# Editing a minibinder against a plant leucine-rich repeat protein

The target is a flowering-plant (Mesangiospermae) protein containing a plant-type leucine-rich repeat N-terminal domain, and the sequence here may be only one domain of it. The binder is a 90-residue minibinder.

Target sequence: MSHTATLFKLVSVSAQHWDGVIVTQADYQSLRAIKHEFIDFRGFLRSWNDSGYGVCSGGWAGIKCLKGQVIAIQLPWRGLGGRISEKIGQLQALRKLSLHDNVLGGPVPRSLGFLPNLRGIYLFNNRLSGSIPPSVALDP

Starting binder: MELLTIKEIIELYKELKKNPSNASEETRKDGTKVHRAKDPERGIELTIIVPPDGSAIKVIVKPLDGDELEVVINGNNLDAPVPVPKKKEQ

The site spans target Val108 to Pro140 and includes a short helix around Gly113, a strand from Gly120 to Tyr122, and the loops that follow. All structures and outcomes here come from computational prediction, not measurement. Each trial edits the reference, meaning the best binder so far, which at first is the starting sequence.

## Trial 1: Leu3→Tyr and Glu68→Trp

Binder Leu3 rests against target Gly113, while loop residue Glu68 grazes target Leu118 and Arg119. What's the likely effect of these edits?

Result: Likely a large loss in binding. The variant has no reliable placement on the target. Either aromatic ring could crowd the interface, but their effects cannot be separated.

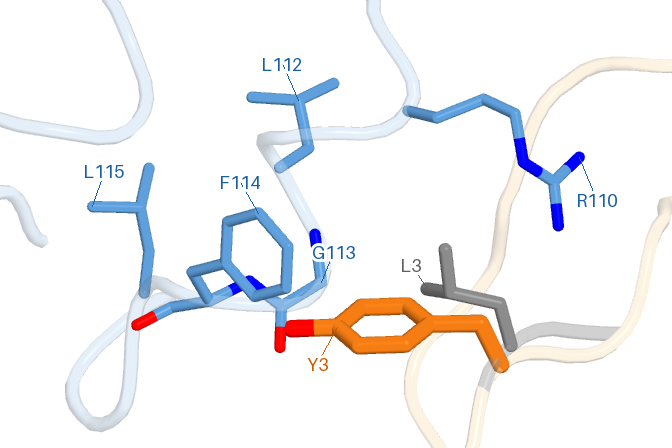
Leu3→Tyr overlaid on the reference pose near target Gly113 and Phe114, with the old side chain gray, the new one orange and target residues blue. Here and below, any dashes link polar atoms that lie close in one sampled model; only those that persist from model to model count as bonds in the text.

## Trial 2: His35→Tyr

Binder His35, on a strand, only brushes target Leu138. How does the tyrosine variant bind compared with the reference?

Result: It is predicted to bind far more weakly. No dependable complex emerges, and so slight an original contact does not explain why.

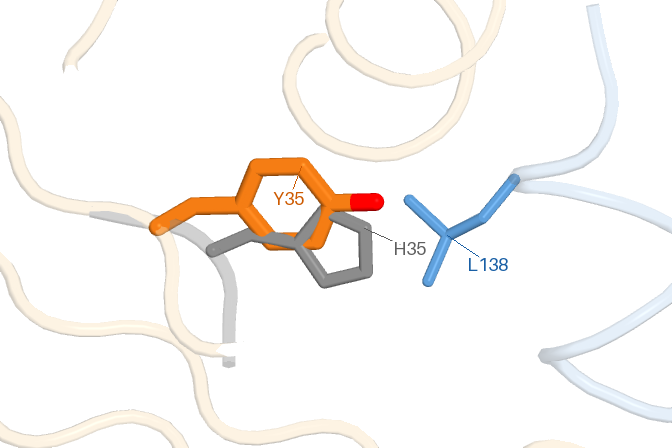
His35→Tyr overlaid on the reference pose beside target Leu138.

## Trial 3: Leu69→Trp

Binder Leu69, on the strand that pairs with the target, lies against target Leu118, Arg119 and Ile121. If built, would this variant beat the reference?

Result: Probably not; it is expected to fall short. Its docking is uncertain, and tryptophan may fit poorly where leucine nestles.

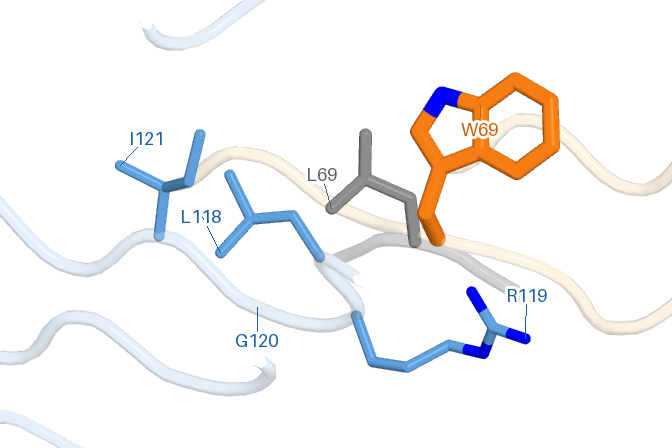
Leu69→Trp with target Leu118, Arg119 and Ile121.

## Trial 4: Lys14→Phe

From the binder's first helix, Lys14 hydrogen-bonds to the backbone of target Ala137 and leans on target Leu138. Does this edit compromise recognition?

Result: Yes, predicted recognition suffers badly, and no clear binding mode remains. Phenylalanine is rigid and cannot donate a side-chain hydrogen bond, so it may be unable to stand in for lysine.

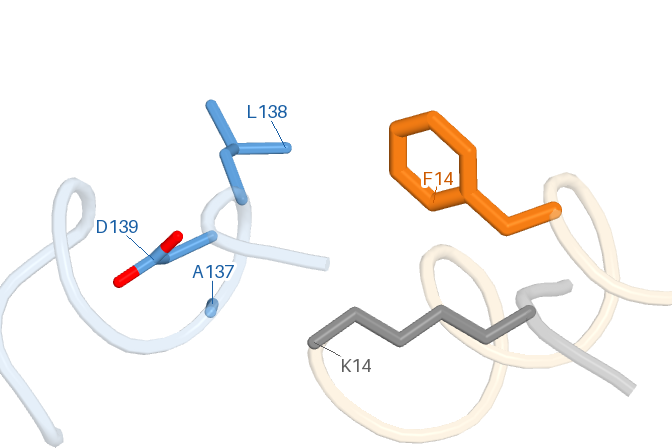
Lys14→Phe with target Ala137, Leu138 and Asp139.

## Trial 5: Glu70→Asp and Leu78→Pro

Binder Glu70 pairs backbone to backbone with target Arg119 and Ile121, and both lies against and hydrogen-bonds to target Tyr122. Binder Leu78, in a loop, contacts target Ile132 and Pro134. Is this pair an upgrade?

Result: No, a large predicted downgrade, with no trustworthy pose. Aspartate may be too short to reach Tyr122, or proline may distort the loop.

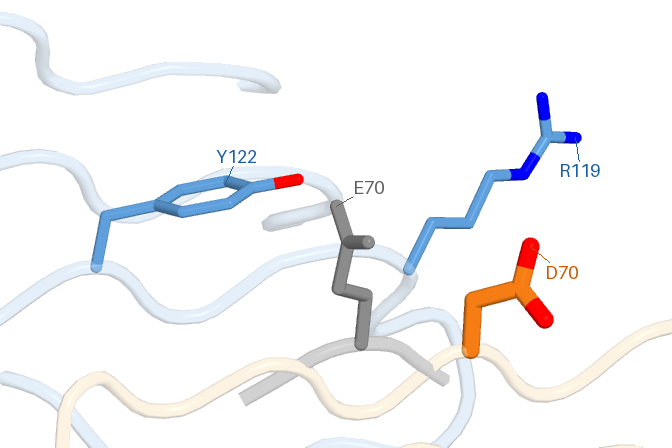
Glu70→Asp overlaid on the reference pose near target Arg119 and Tyr122.

## Trial 6: Asp67→Leu

Binder Asp67, in a loop, forms a salt bridge with target Arg119. What's the likely effect of leucine here?

Result: Likely a loss in binding. The binder's placement becomes uncertain, plausibly because leucine offers the arginine no opposite charge.

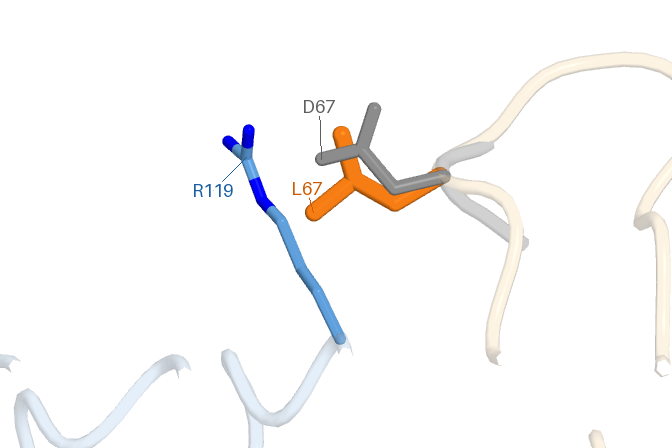
Asp67→Leu beside target Arg119.

## Trial 7: His35→Tyr and Leu78→Glu

Binder His35 skims target Leu138, and binder Leu78 sits against target Ile132 and Pro134. How does this variant compare with the reference?

Result: Its computed binding is much weaker, without a settled pose. A charge may suit those nonpolar residues poorly, but Tyr35 alone already causes a large loss in this background.

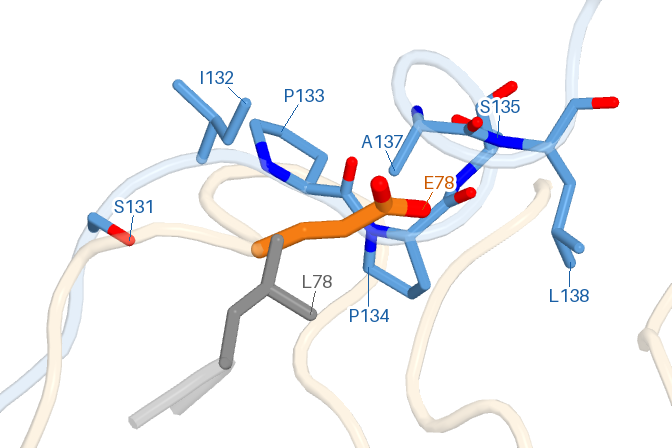
Leu78→Glu overlaid on the reference pose near target Ile132, Pro133 and Pro134.

## Trial 8: Ala56→Ile and Pro83→Gln

Binder strand residue Ala56 just reaches target Pro134, and Pro83, on another binder strand, rests against target Gly113. If built, would this variant beat the reference?

Result: Most likely yes, by a wide predicted margin, and it becomes the reference. Ile56 settles against target Phe124, and Gln83 hydrogen-bonds to the Gly113 backbone. Binder Leu78 gains contact with target Pro133 and binder Pro81 with target Leu112, while binder Asn74 loses target Phe124 and Asn126. Both the added nonpolar packing and the new hydrogen bond could help, so neither edit gets sole credit.

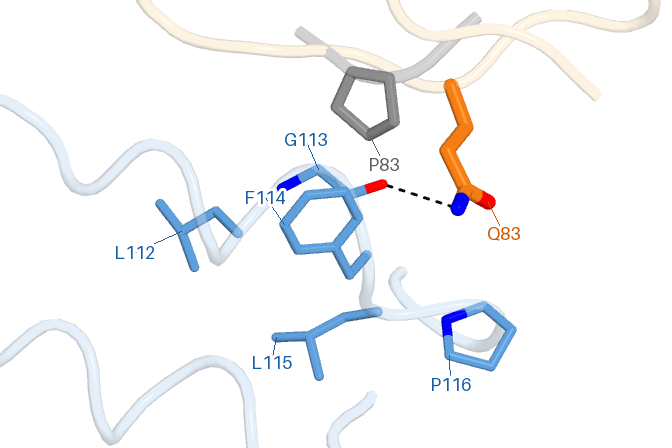
Pro83→Gln with target Leu112 to Pro116, including Gly113.

## Trial 9: Glu70→Lys and Gln83→Leu

Binder Glu70 pairs with the target's strand and hydrogen-bonds to target Tyr122, while binder Gln83 bonds to the backbone of target Gly113. Do these edits compromise recognition?

Result: Yes, severely, in the prediction. Lys70 keeps the pairing and the packing against Tyr122 but loses the hydrogen bond to it. Leu83 only grazes target Gly113, Leu115 and Pro116, and binder Leu78 leaves target Pro133. Either missing hydrogen bond could matter, as could a positive charge near target Arg119.

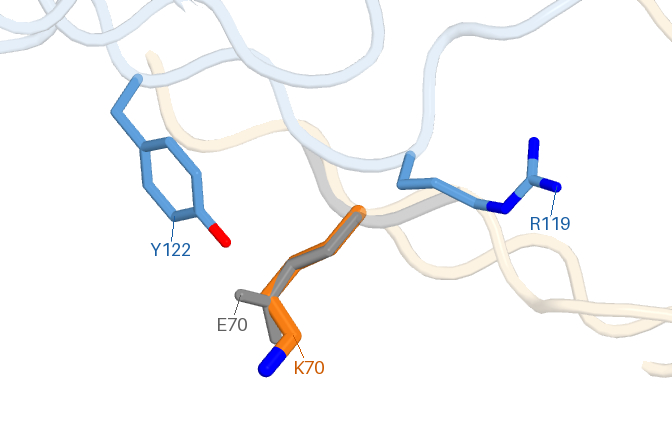
Glu70→Lys with target Arg119 and Tyr122.

## Trial 10: Gln83→Phe

Binder Gln83 hydrogen-bonds to the backbone of target Gly113. Is phenylalanine an upgrade?

Result: No, a predicted downgrade. Phe83 spreads over target Gly113, Phe114 and Leu115. Binder Asn74 and Pro81 pick up target Phe124 and Pro109 respectively, while binder Leu78 loses target Pro133. The extra packing apparently does not make up for the hydrogen bond.

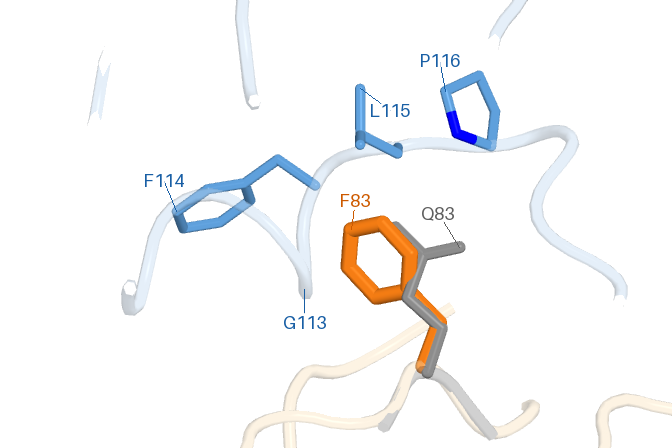
Gln83→Phe with target Gly113, Phe114, Leu115 and Pro116.

## Trial 11: Glu70→Ile

Binder Glu70 pairs with the backbone of target Arg119 and Ile121 and hydrogen-bonds to target Tyr122. What's the likely effect of isoleucine?

Result: Likely a large loss in binding, with no credible docking. Isoleucine generally suits strands, so the missing carboxylate is the likelier cause. The aspartate and lysine variants also fit a need for an acid with glutamate's reach.

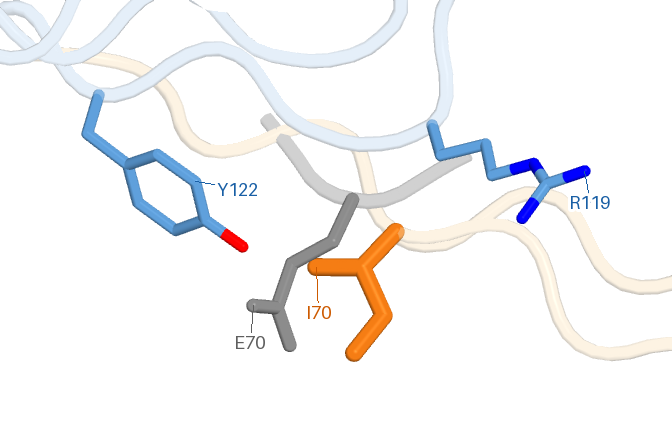
Glu70→Ile overlaid on the reference pose near target Arg119 and Tyr122.

## Trial 12: Asn77→Tyr

Binder Asn77, in a loop, hydrogen-bonds to the backbone of target Leu128 and Ser129. How does the tyrosine variant compare with the reference?

Result: It is modelled as binding far more weakly. Tyr77 lies against target Leu123 and Leu128 and bonds to the backbone of target Asn126 instead, while binder Leu78 loses target Pro133. A compact amide seems to match this target loop better.

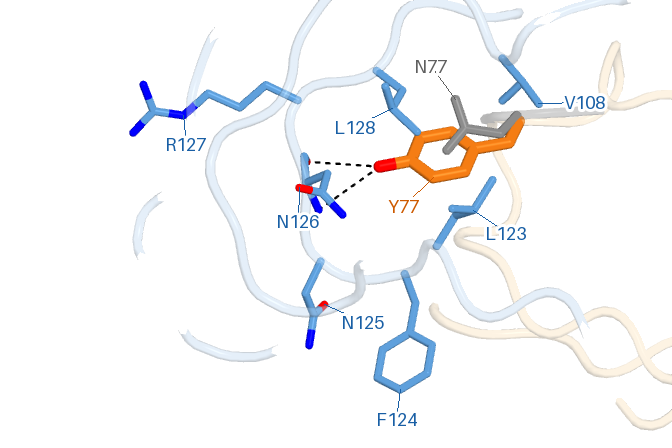
Asn77→Tyr with target Leu123, Asn126 and Leu128.

## Trial 13: Asn77→Asp and Leu78→Gly

Binder Asn77 bonds to the backbone of target Leu128 and Ser129, and binder Leu78 leans on target Pro133. If built, would this variant beat the reference?

Result: Probably not; it is expected to fall far short. Asp77 touches target Leu128 without the hydrogen bonds, and Gly78 merely brushes target Ser131, though binder Asn74 regains target Phe124. Losing the amide donor, the leucine's packing, or both may be responsible.

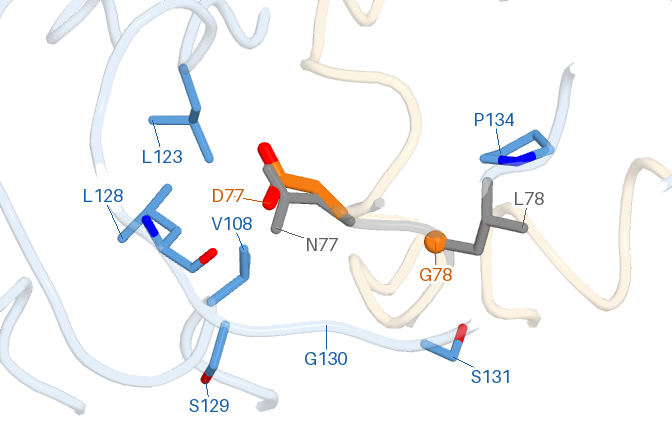
Asn77→Asp and Leu78→Gly with target Leu128, Ser129, Ser131 and Pro134.

## Trial 14: Lys14→Tyr and Asn76→Phe

In this reference, binder Lys14 only skims target Ala137 and Leu138, while binder loop residue Asn76 bonds backbone to backbone with target Ser131. Do these edits compromise recognition?

Result: Yes, predicted recognition drops sharply, and the pose is unresolved. A ring at position 14 may again be unwelcome, or Phe76 may disturb its loop.

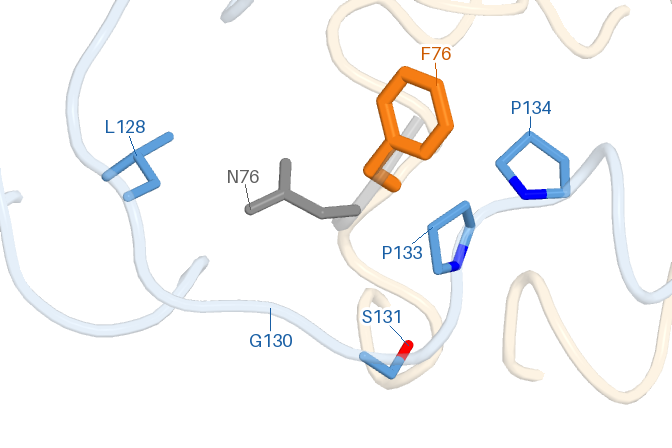
Asn76→Phe overlaid on the reference pose near target Leu128, Gly130 and Ser131.

## Trial 15: Asn74→Leu

Binder Asn74, on the pairing strand, hydrogen-bonds to the backbone of target Asn125. Is leucine an upgrade?

Result: No, a steep predicted downgrade, with no convincing complex. Leucine is similar in size but has no polar group, which suggests the hydrogen bond matters.

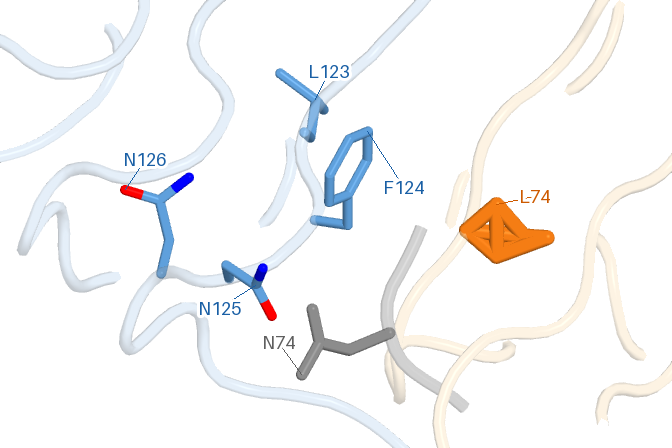
Asn74→Leu overlaid on the reference pose near target Phe124, Asn125 and Asn126.

## Trial 16: His35→Tyr and Glu68→Pro

Binder His35 grazes target Leu138, and binder Glu68 grazes target Arg119. What's the likely effect of these edits?

Result: Likely a gain in binding, and both carry forward into the new reference. Tyr35 lies against target Leu138 and hydrogen-bonds to its backbone and to target Asp139. Pro68 still hardly meets Arg119 but may stiffen the binder's loop. Binder Val72 extends the backbone pairing to target Phe124, while binder Leu69 loses target Leu118. Since Tyr35 fares badly in the starting design, its value seems to depend on Pro68, the trial 8 edits, or both.

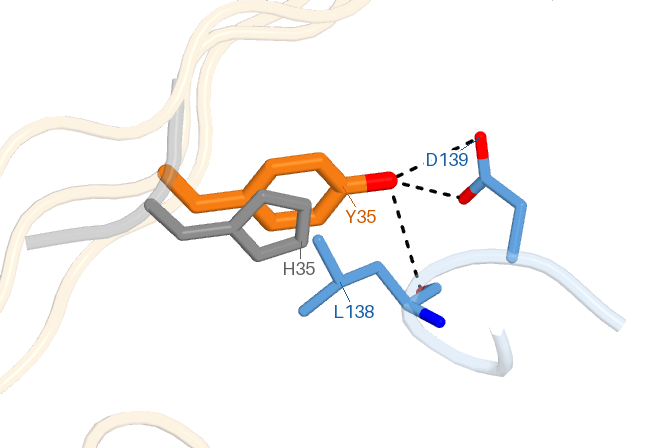
His35→Tyr with target Leu138 and Asp139.

## Trial 17: Ile56→Ser and Leu69→Ser

Binder Ile56 sits against target Phe124, and binder Leu69 against target Arg119. How does this variant compare with the reference?

Result: It is predicted to bind far more weakly, with no reliable placement. Small polar serines probably remove useful packing, though the two edits cannot be told apart.

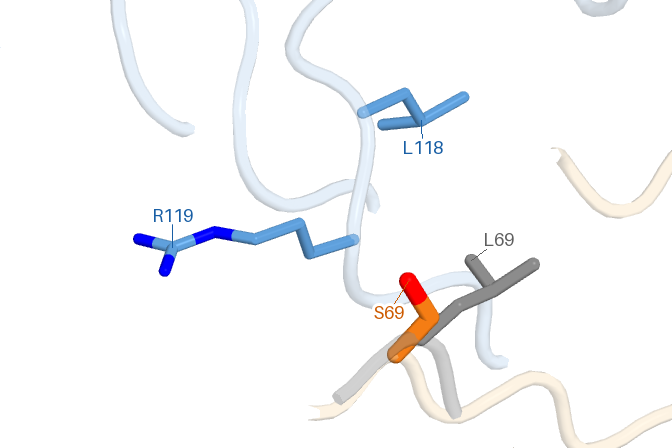
Leu69→Ser with target Leu118 and Arg119.

## Trial 18: Pro81→Phe

Binder strand residue Pro81 nestles against Arg110, Leu112 and Gly113 of the target's helix. If built, would this variant beat the reference?

Result: Probably not; predicted binding falls far short. Phe81 keeps only Arg110. Binder Leu3 gains target Phe114, but binder Glu70, Val72 and Asn76 lose hydrogen bonds to target Tyr122, Phe124 and Leu128 respectively. The large ring may shift the binder enough to strain distant contacts.

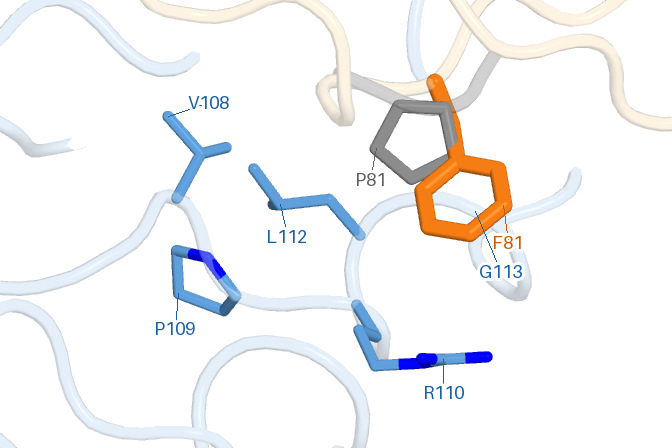
Pro81→Phe with target Arg110, Leu112 and Gly113.

## Trial 19: Gly75→Asn

Binder Gly75, in the loop after the pairing strand, lightly touches target Pro133. Does asparagine compromise recognition?

Result: No, predicted recognition improves, and the edit is kept. Asn75 rests against target Ile132. Binder Asn76 adds a hydrogen bond to the backbone of target Gly130 and packing against target Ser131, and binder Lys7 reaches target Pro133. Binder Lys14 loses packing with target Ala137, and binder Asn77 its bond to target Leu128. Asparagine tolerates many of glycine's backbone angles, so it may preserve the turn while adding contact.

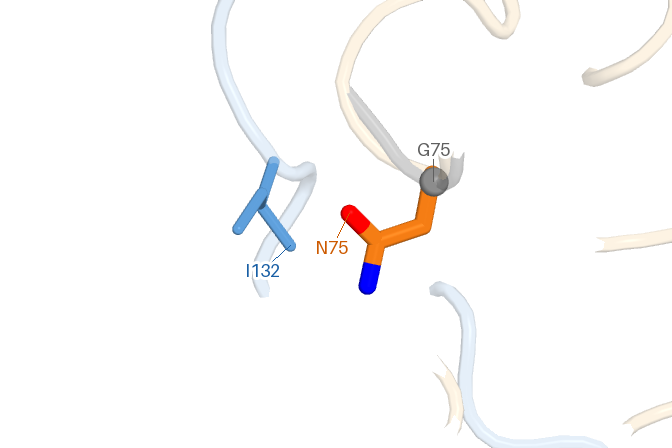
Gly75→Asn beside target Ile132.

## What this target wants from a binder

The best design comes from trial 19 and carries His35→Tyr, Ala56→Ile, Glu68→Pro, Gly75→Asn and Pro83→Gln. Its modelled interface is confident, and it is predicted to bind far better than the start.

Final binder: MELLTIKEIIELYKELKKNPSNASEETRKDGTKVYRAKDPERGIELTIIVPPDGSIIKVIVKPLDGDPLEVVINNNNLDAPVQVPKKKEQ

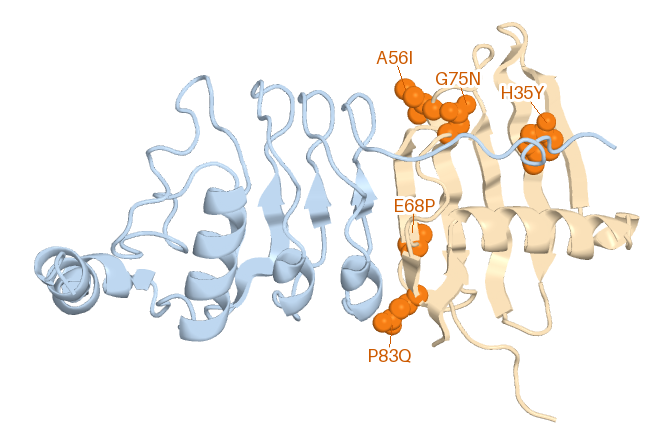
The whole final complex, with the target pale blue, the binder pale orange and side chains that differ from the start as orange spheres.

The predictions favor a binder strand whose Glu70 and Val72 pair with the target's backbone between Arg119 and Phe124, with the glutamate also hydrogen-bonding to target Tyr122. Around it they favor aliphatic side chains at binder positions 56, 69 and 78, facing target Phe124, Arg119 and Pro133, and an acid at binder position 67 near Arg119.

Along the target's loop from Asn125 to Ile132, they favor compact amides at binder positions 74 to 77. At the target's helix, they favor the small Pro81 and the hydrogen-bonding Gln83 on the binder. Target Leu138 is met by binder Ile10, Tyr13, Lys14, Ile48 and Tyr35, the last favored only in company with Ile56, Pro68 and Gln83.

The predictions argue against swapping hydrogen-bonding or salt-bridging side chains for nonpolar ones at binder positions 67, 70, 74 and 83, and against large rings at 14, 69, 77 and 81.